The target is ribose-5-phosphate isomerase from a Planctomycetota bacterium.

Target sequence: MEPGAIATPLAREEARRRGIHLDEGGGGSAGRRLTIAVASDHGGFTLKGQLLARLAESGHAAIDLGPRDANPVDYPDYAIAVAEAVAGGRVDLGVCIDGAGIGSTIAANKVPGVRAAMCHTTQLAANAREHNFANVLTLGGGLDENEAAEVLRVFLAPPEGACRHERRVAKIADAERRYTSQGRPVQRVLPRKEP

Starting nanobody, numbered sequentially along the chain: QVQLVESGGGVVQAGGSLRLSCAASGSFFWIYDMAWYRQAPGNVRRLVAAIHLFADITNYEDSVRGRFTISRDNAENTVSLQMNSLKPEDTAIYYCNVRYVSTEVVRFQESWGQGTQVTVSS

Predicted complex (target, then binder):
């Protein structure tokens, strides 16, 4: 791995499995540089571009999952793409931007292992990380760039005191496992009036 | 590094069809976005169609919607563009583009193909 590179969660996991030490730089008291998947719908396209630039300036690796232009798209597609990148260990955290952030939160939370939170204030972003171990931030595309950047900065910061919340968050994971392992809605129920 | 090999270009009459193909090879964690661009003489290169890692997520330029279909084969890291009902205005050099995460650096990286000519005669 080249000096100064930012390892993905999958790369770190493989190195740990092999007993290989990774030198990622910036790992001292300044905190670790992160890999972040970012996507939007058309309503979030401009803000997505602005936040990608801010992330690049901060030394984090931001991966733009699309769309590539501002033509209309369906927000769940992009929210799910970010969620899958996070759940699969391809990035550390995700960011989704749509009109209000609500739909993307709903869609992302359908992906097992994802805890998406809509955070329009730094207080909400801190809570999402510290109390809930959120791993996907969602935003509305109309949020001011400076406000969104500050929310993002707080969301990316290492959570403080997170250990005391592990028990409660584990209940969310338990529920997820219970309902995911029960299968899918693939079987249609026959009409009751059928012979 | 990711290398791209494009194929399928050529000359066709208006109303005809062509299928472009682009195979990606090399060193990467994953390719998360594959696209076709085109450049007509004297114009800038413009997006034609894009397909995300999850095969059902696609974008199309308005002028090709309903006529062109982008698809990908993740096992072979290949993207294809089926072009139907071709018009002379579709004449351009078509370029394959991939966005990927390298094994050395986790950041936005792109590779471009060399381009393949598509010529639609009336």
């Amino acid at each position: 791995m080249e000096p100064g590179a930012i390892a993905t969660p999958l790369a770190r996991e493989e190195a740990r499995r092999r007993g290989i030490h990774l030198d990622e730089g910036g790992g001292g008291s300044a905190g670790r540089r992160l890999t972040i998947a970012v996507a939007s719908d058309h309503g979030g396209f401009t803000l997505k571009g602005q936040l990608l630039a801010r992330l690049a300036e901060s030394g984090h690796a931001a991966i733009d999952l699309g769309p590539r232009d501002a033509n209309p798209v369906d927000y769940p597609d992009y929210a799910i793409a970010v969620a899958e990148a996070v759940a699969g260990g391809r990035v550390d955290l995700g960011v989704c931007i749509d009109g209000a952030g609500i739909g993307s939160t709903i869609a992302a939370n359908k992906v097992p292992g994802v805890r998406a939170a809509m955070c329009h204030t730094t207080q909400l972003a801190a809570n999402a990380r510290e109390h809930n171990f959120a791993n996907v931030l969602t935003l509305g595309g109309g949020l001011d760039e400076n406000e969104a950047a500050e929310v993002l900065r707080v969301f990316l910061a290492p959570p403080e005191g997170a250990c005391r919340h592990e028990r409660r968050v584990a209940k969310i994971a338990d529920a997820e496992r219970r309902y995911t392992s029960q299968g899918r809605p693939v079987q249609r129920v026959l009409p009751r009036k059928e012979p | 590094q990711v290398q791209l090999v494009e194929s399928g270009g050529g000359v066709v009459q208006a109303g005809g069809s062509l299928r472009l193909s682009c195979a990606a090879s090399g060193s990467f964690f994953w390719i998360y976005d594959m696209a076709w661009y085109r450049q007509a003489p004297g114009n800038v290169r413009r997006l034609v169609a894009a397909i995300h890692l999850f095969a059902d997520i696609t974008n199309y330029e308005d002028s090709v919607r309903g006529r062109f279909t982008i698809s990908r084969d993740n096992a072979e890291n290949t993207v294809s563009l089926q072009m139907n009902s071709l018009k002379p205005e579709d004449t351009a050099i078509y370029y394959c583009n991939v966005r990927y995460v390298s094994t050395e650096v986790v950041r936005f990286q792109e590779s471009w193909g060399q381009g393949t000519q598509v010529t639609v005669s009336s």

All structures and binding outcomes here are computed predictions, not measurements.

## Variant 1

The binder's D33 forms a salt bridge with target R68, its M34 grazes that arginine, and its V105 rests against target A5. How does D33L + M34G + V105A compare with the starting design?

Result: It ranks worse and cannot be placed reliably on the target. Losing the charge that pairs with R68 is a plausible cause, though the mutations are not tested separately.

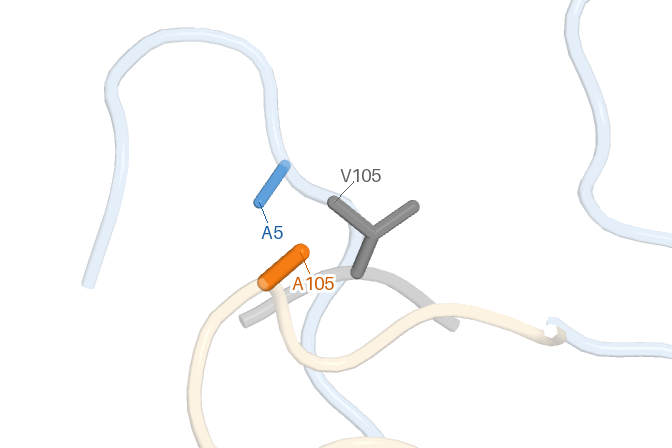
V105A near target A5, overlaid on the earlier pose, with the old side chain gray, the new one orange and target residues blue. Here and below, any dashes link polar atoms that lie close in one sampled model; the discussion ignores those that don't recur across predictions.

## Variant 2

Binder A50 lightly touches target R68, and binder N59 hydrogen-bonds to target Y78. What does A50R + N59D do?

Result: It underperforms the starting design in silico, with an uncertain pose. An arginine at position 50 may crowd and repel target R68.

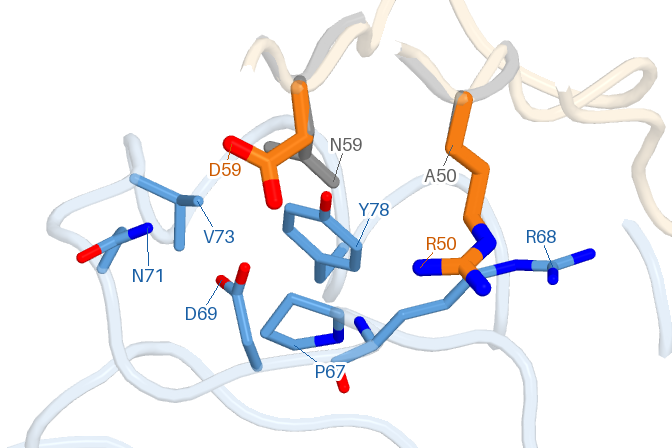
A50R + N59D overlaid on the earlier pose, near target R68 and Y78.

## Variant 3

Binder W30 lies against target L65 and R90, while binder H52 hydrogen-bonds to the backbone of L65. How does W30E + H52N fare?

Result: It scores above the starting design and becomes the current lead. In a shifted pose, E30 forms a salt bridge with R90, N52 keeps the backbone bond, and binder F54 reaches L65. The new charge pair may help, but the mutations share the credit.

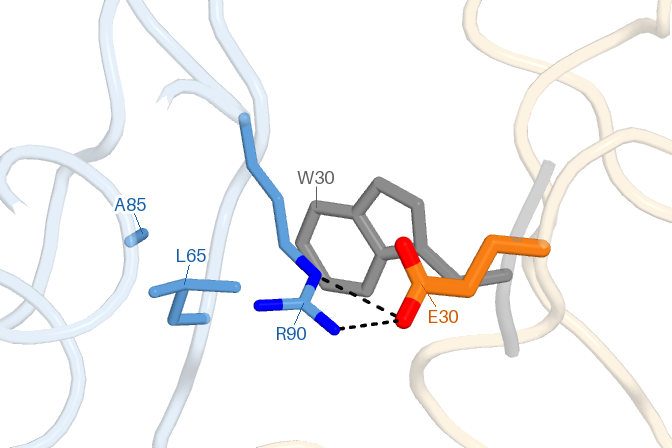
W30E with target L65, A85 and R90.

## Variant 4

Binder D33 pairs with target R68, F54 sits against target L65, A85 and R90, and F108 brushes target A62. What follows from D33P + F54M + F108W?

Result: It ranks far worse than the current lead, and no dependable pose emerges. Proline removes the acid and constrains the backbone, which could explain this, although the other mutations may contribute.

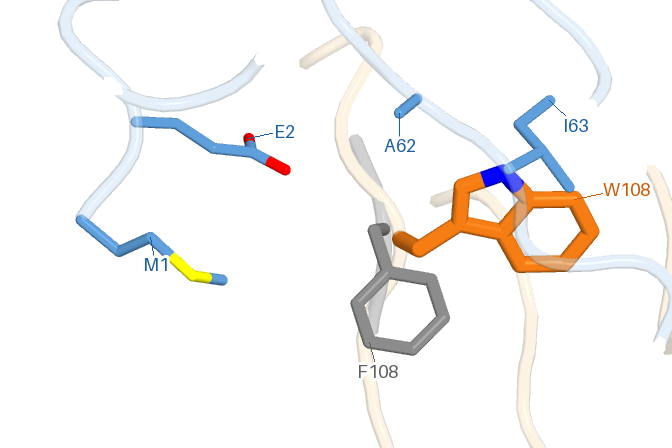
F108W overlaid on the earlier pose, near target A62 and I63.

## Variant 5

Binder F54 contacts target L65, A85 and R90, and I57 contacts target D77 and Y78. Binder V106 touches target T8 and makes a backbone hydrogen bond with target I6. Where does F54W + I57L + V106I rank?

Result: It ranks better and takes over as the current lead. W54 adds target I63, L57 keeps the same partners, and I106 keeps its bond while nestling against target I6, A7 and T8. Binder A50 settles against target R68, though N59 loses its bond to Y78. Broader nonpolar contact probably accounts for the gain.

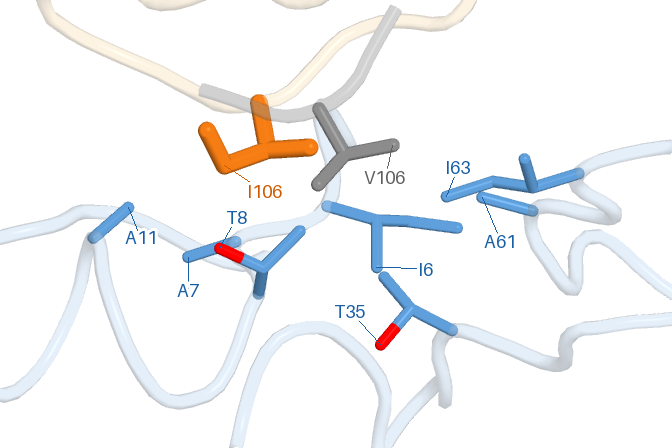
V106I with target I6, A7 and T8.

## Variant 6

Binder R99 forms a salt bridge with target D64 and lies against target R68, despite their like charges. What is the effect of R99G?

Result: It is computed to be strongly unfavorable, leaving the pose in doubt. The arginine's salt bridge and packing apparently outweigh any repulsion, and glycine may also loosen the loop.

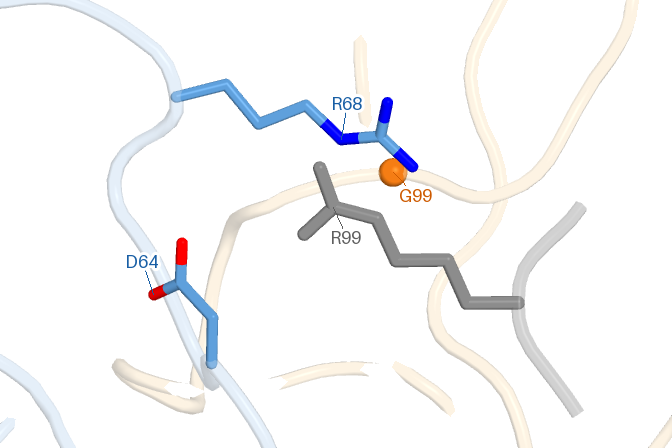
R99G overlaid on the earlier pose, near target D64 and R68.

## Variant 7

Binder F108 makes only glancing contact with target A62. How does F108T compare?

Result: It outperforms the current lead in silico and replaces it. T108 rests against target I63, binder F29 reaches target E14, and N59 regains its bond to Y78, while V105 leaves target A5. The smaller side chain seems to fit better beside this target strand.

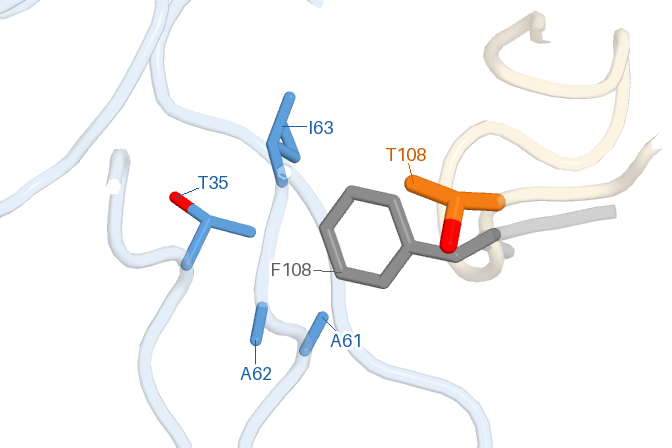
F108T with target A62 and I63.

## Variant 8

Binder N59 hydrogen-bonds to target Y78, and binder I106 leans on target M1, I6 and A7. What happens with N59T + I106G?

Result: It scores above the current lead and is carried forward. T59 only skims target V73 and Y78, G106 only skims target T35 and A61, and binder F29 loses target L10 and E14. The contacts do not explain the gain.

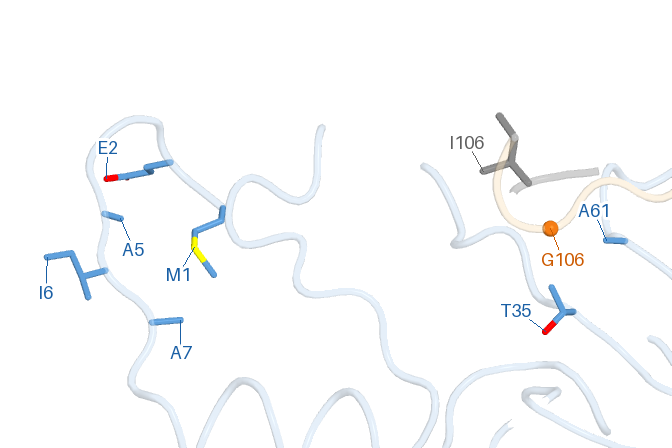
I106G with target M1, I6, A7, T35 and A61.

## Variant 9

Binder R107 grazes target A61, and binder Q109 has no lasting target contact. What does R107L + Q109S do?

Result: It ranks about level, so the current lead stays. L107 still just brushes A61 and S109 finds no partner, suggesting that both positions are peripheral.

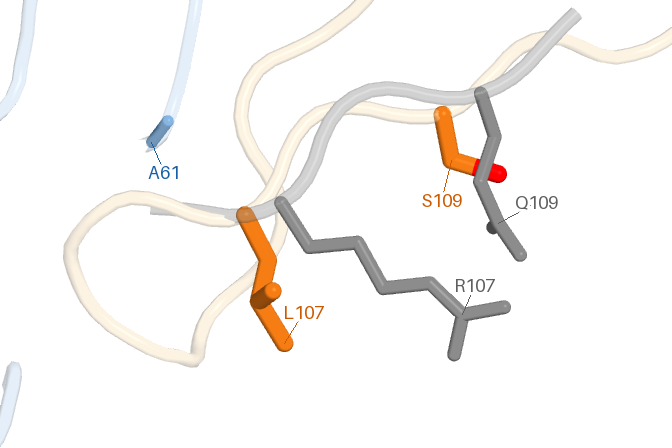
R107L + Q109S with target A61.

## Variant 10

Binder Y32 rests on target I63, and binder A35 on target R68. How does Y32D + A35I fare?

Result: It scores far below the current lead. The pose shifts and D32 has no stable partner. I35 still touches R68, but binder Y37 and L47 lose it, and the salt bridge from E30 to target R90 breaks. New contacts with target L65 and R90 do not compensate. Aspartate probably suits nonpolar I63 poorly, and isoleucine may crowd R68.

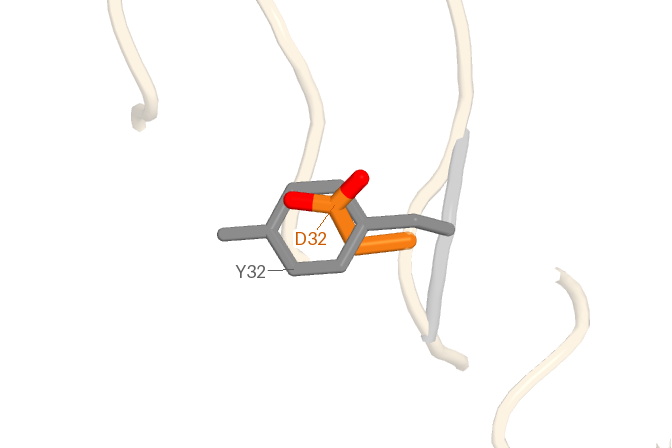
Y32D, with the old binder overlaid on the new pose and no target residue close enough to draw.

## Variant 11

Binder D33 pairs with target R68, T59 skims target V73 and Y78, and R99 pairs with target D64 while lying against R68. What comes of D33E + T59M + R99K?

Result: It ranks far worse. In a shifted pose, E33 keeps the salt bridge and M59 reaches target P67 and R68. K99 loses both the D64 bridge and the packing, yet remains near R68's positive charge, and binder A35 and A50 lose R68. Preserving charge alone appears insufficient here.

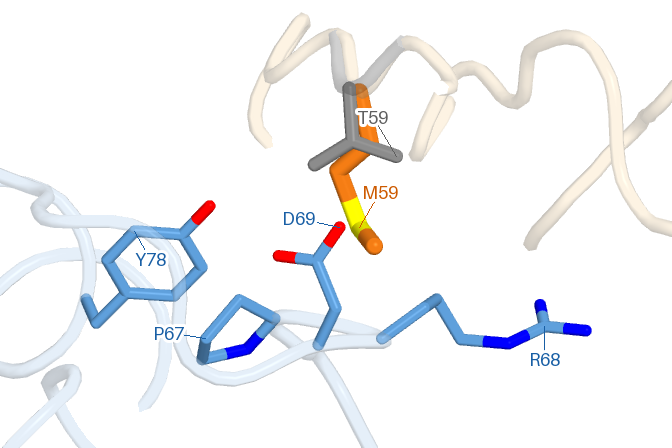
T59M with target P67, R68, D69 and Y78, the old binder overlaid on the new pose.

## Variant 12

Binder L57 lies against target D77 and Y78, and binder G106 lightly touches target T35 and A61. Where does L57I + G106D rank?

Result: It is computed to be roughly neutral and is not kept. I57 has the same partners, D106 has none that persist, and binder A50 loses target R68. Both substitutions seem tolerated.

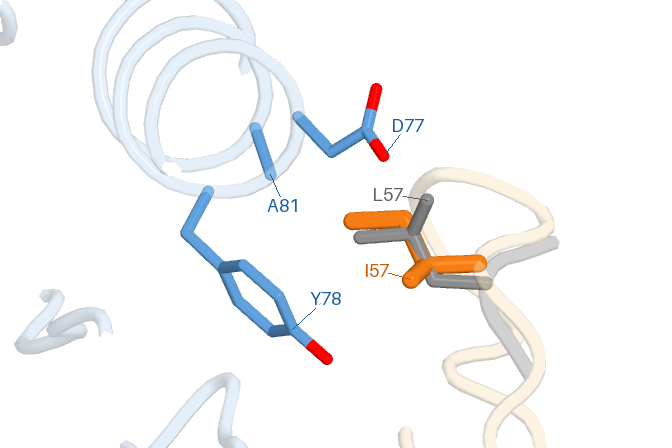
L57I with target D77, Y78 and A81.

## Variant 13

Binder A35 contacts target R68, L57 contacts target D77 and Y78, and R99 bridges to target D64 beside R68. How does A35T + L57M + R99E compare?

Result: It underperforms badly in silico, with no trustworthy pose. Glutamate at 99 would face the negative charge of D64, and threonine may crowd R68, but neither effect is isolated.

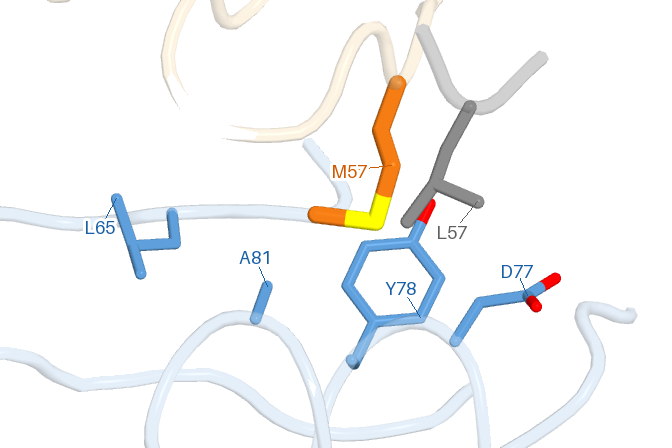
L57M with target L65, D77, Y78 and A81.

## Variant 14

Binder L57 sits against target D77 and Y78, and binder V101 against target I63. What does L57I + V101G do?

Result: It scores below the current lead. I57 keeps its partners, but G101 and binder T108 both lose I63, even as T108 gains a backbone hydrogen bond with target A62. Binder A50 again loses R68. Since L57I appears in the neutral variant 12, V101G is the likelier cause.

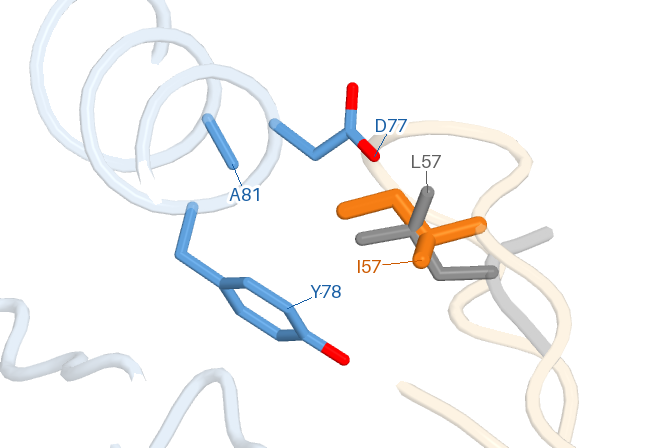
L57I beside target D77, Y78 and A81.

## Variant 15

Binder A35 touches target R68, and binder A55 touches target A81. What is the effect of A35Q + A55M?

Result: It is computed to be strongly unfavorable, and its placement is unreliable. One or both sites may lack room for a long side chain.

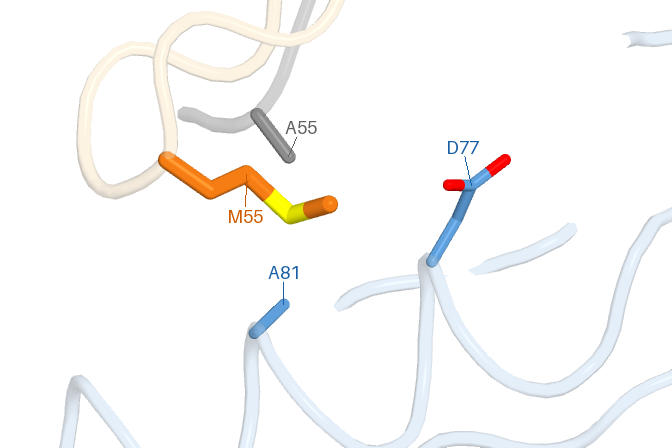
A55M with target D77 and A81.

## Variant 16

Binder A55 rests on target A81, and binder N97 hydrogen-bonds to target R68. How does A55V + N97L fare?

Result: It ranks far worse. The pose shifts, and V55 contacts target A81 and E84, while L97 merely grazes R68. Binder A35 loses R68 and N52 loses its bond to target L65. Leucine cannot accept a hydrogen bond from arginine, a likely cost, though valine's extra bulk may also matter.

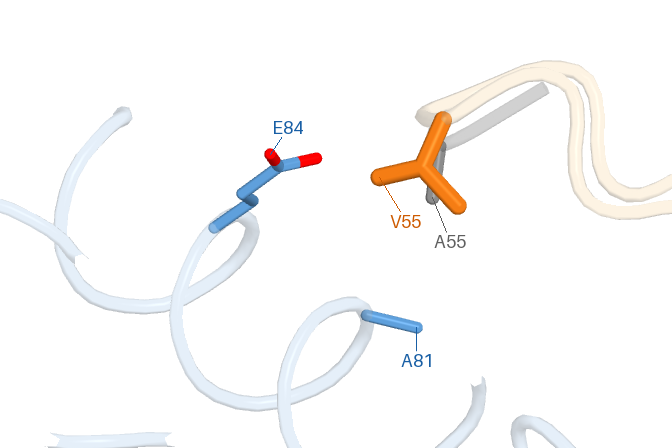
A55V with target A81 and E84, the old binder overlaid on the new pose.

## What the predictions favor

The best design is variant 8, carrying W30E + H52N + F54W + I57L + N59T + V106G + F108T. It ranks far better than the start, with a confidently predicted interface.

Final sequence: QVQLVESGGGVVQAGGSLRLSCAASGSFFEIYDMAWYRQAPGNVRRLVAAINLWADLTTYEDSVRGRFTISRDNAENTVSLQMNSLKPEDTAIYYCNVRYVSTEVGRTQESWGQGTQVTVSS

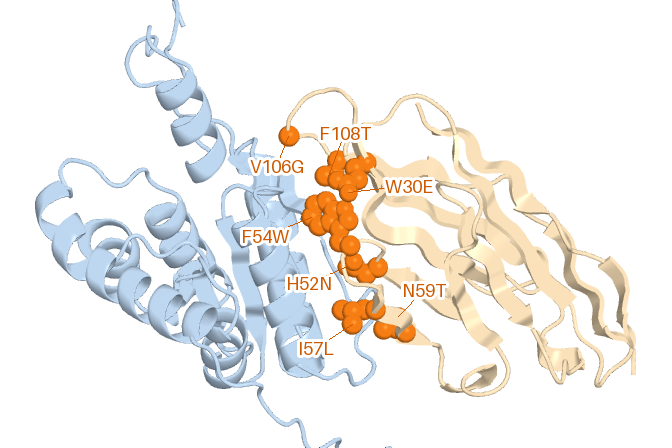
The final complex, with the target pale blue, the binder pale orange and side chains that differ from the start as orange spheres.

The predictions favor a binder that surrounds target R68, with aspartate at 33 for a salt bridge, Y37 and N97 for hydrogen bonds, L47 for packing, and small alanines at 35 and 50. Beside them, binder R99 pairs with target D64, and every variant replacing it ranks far worse.

The target's nonpolar surface around I63 and L65 suits binder Y32, W54, V101 and a compact T108, with N52 bonding to the backbone of L65. At the edges, the favored design offers E30 to target R90, leucine or isoleucine at 57 to target D77 and Y78, and A55 to target A81. Binder positions 106, 107 and 109 appear more permissive.

The changes to avoid are replacing R99 or D33, enlarging positions 35, 50 or 55, removing the polar group at 97, and stripping nonpolar contact from target I63. Apart from R99, these cautions are inferred from mutations made in combination.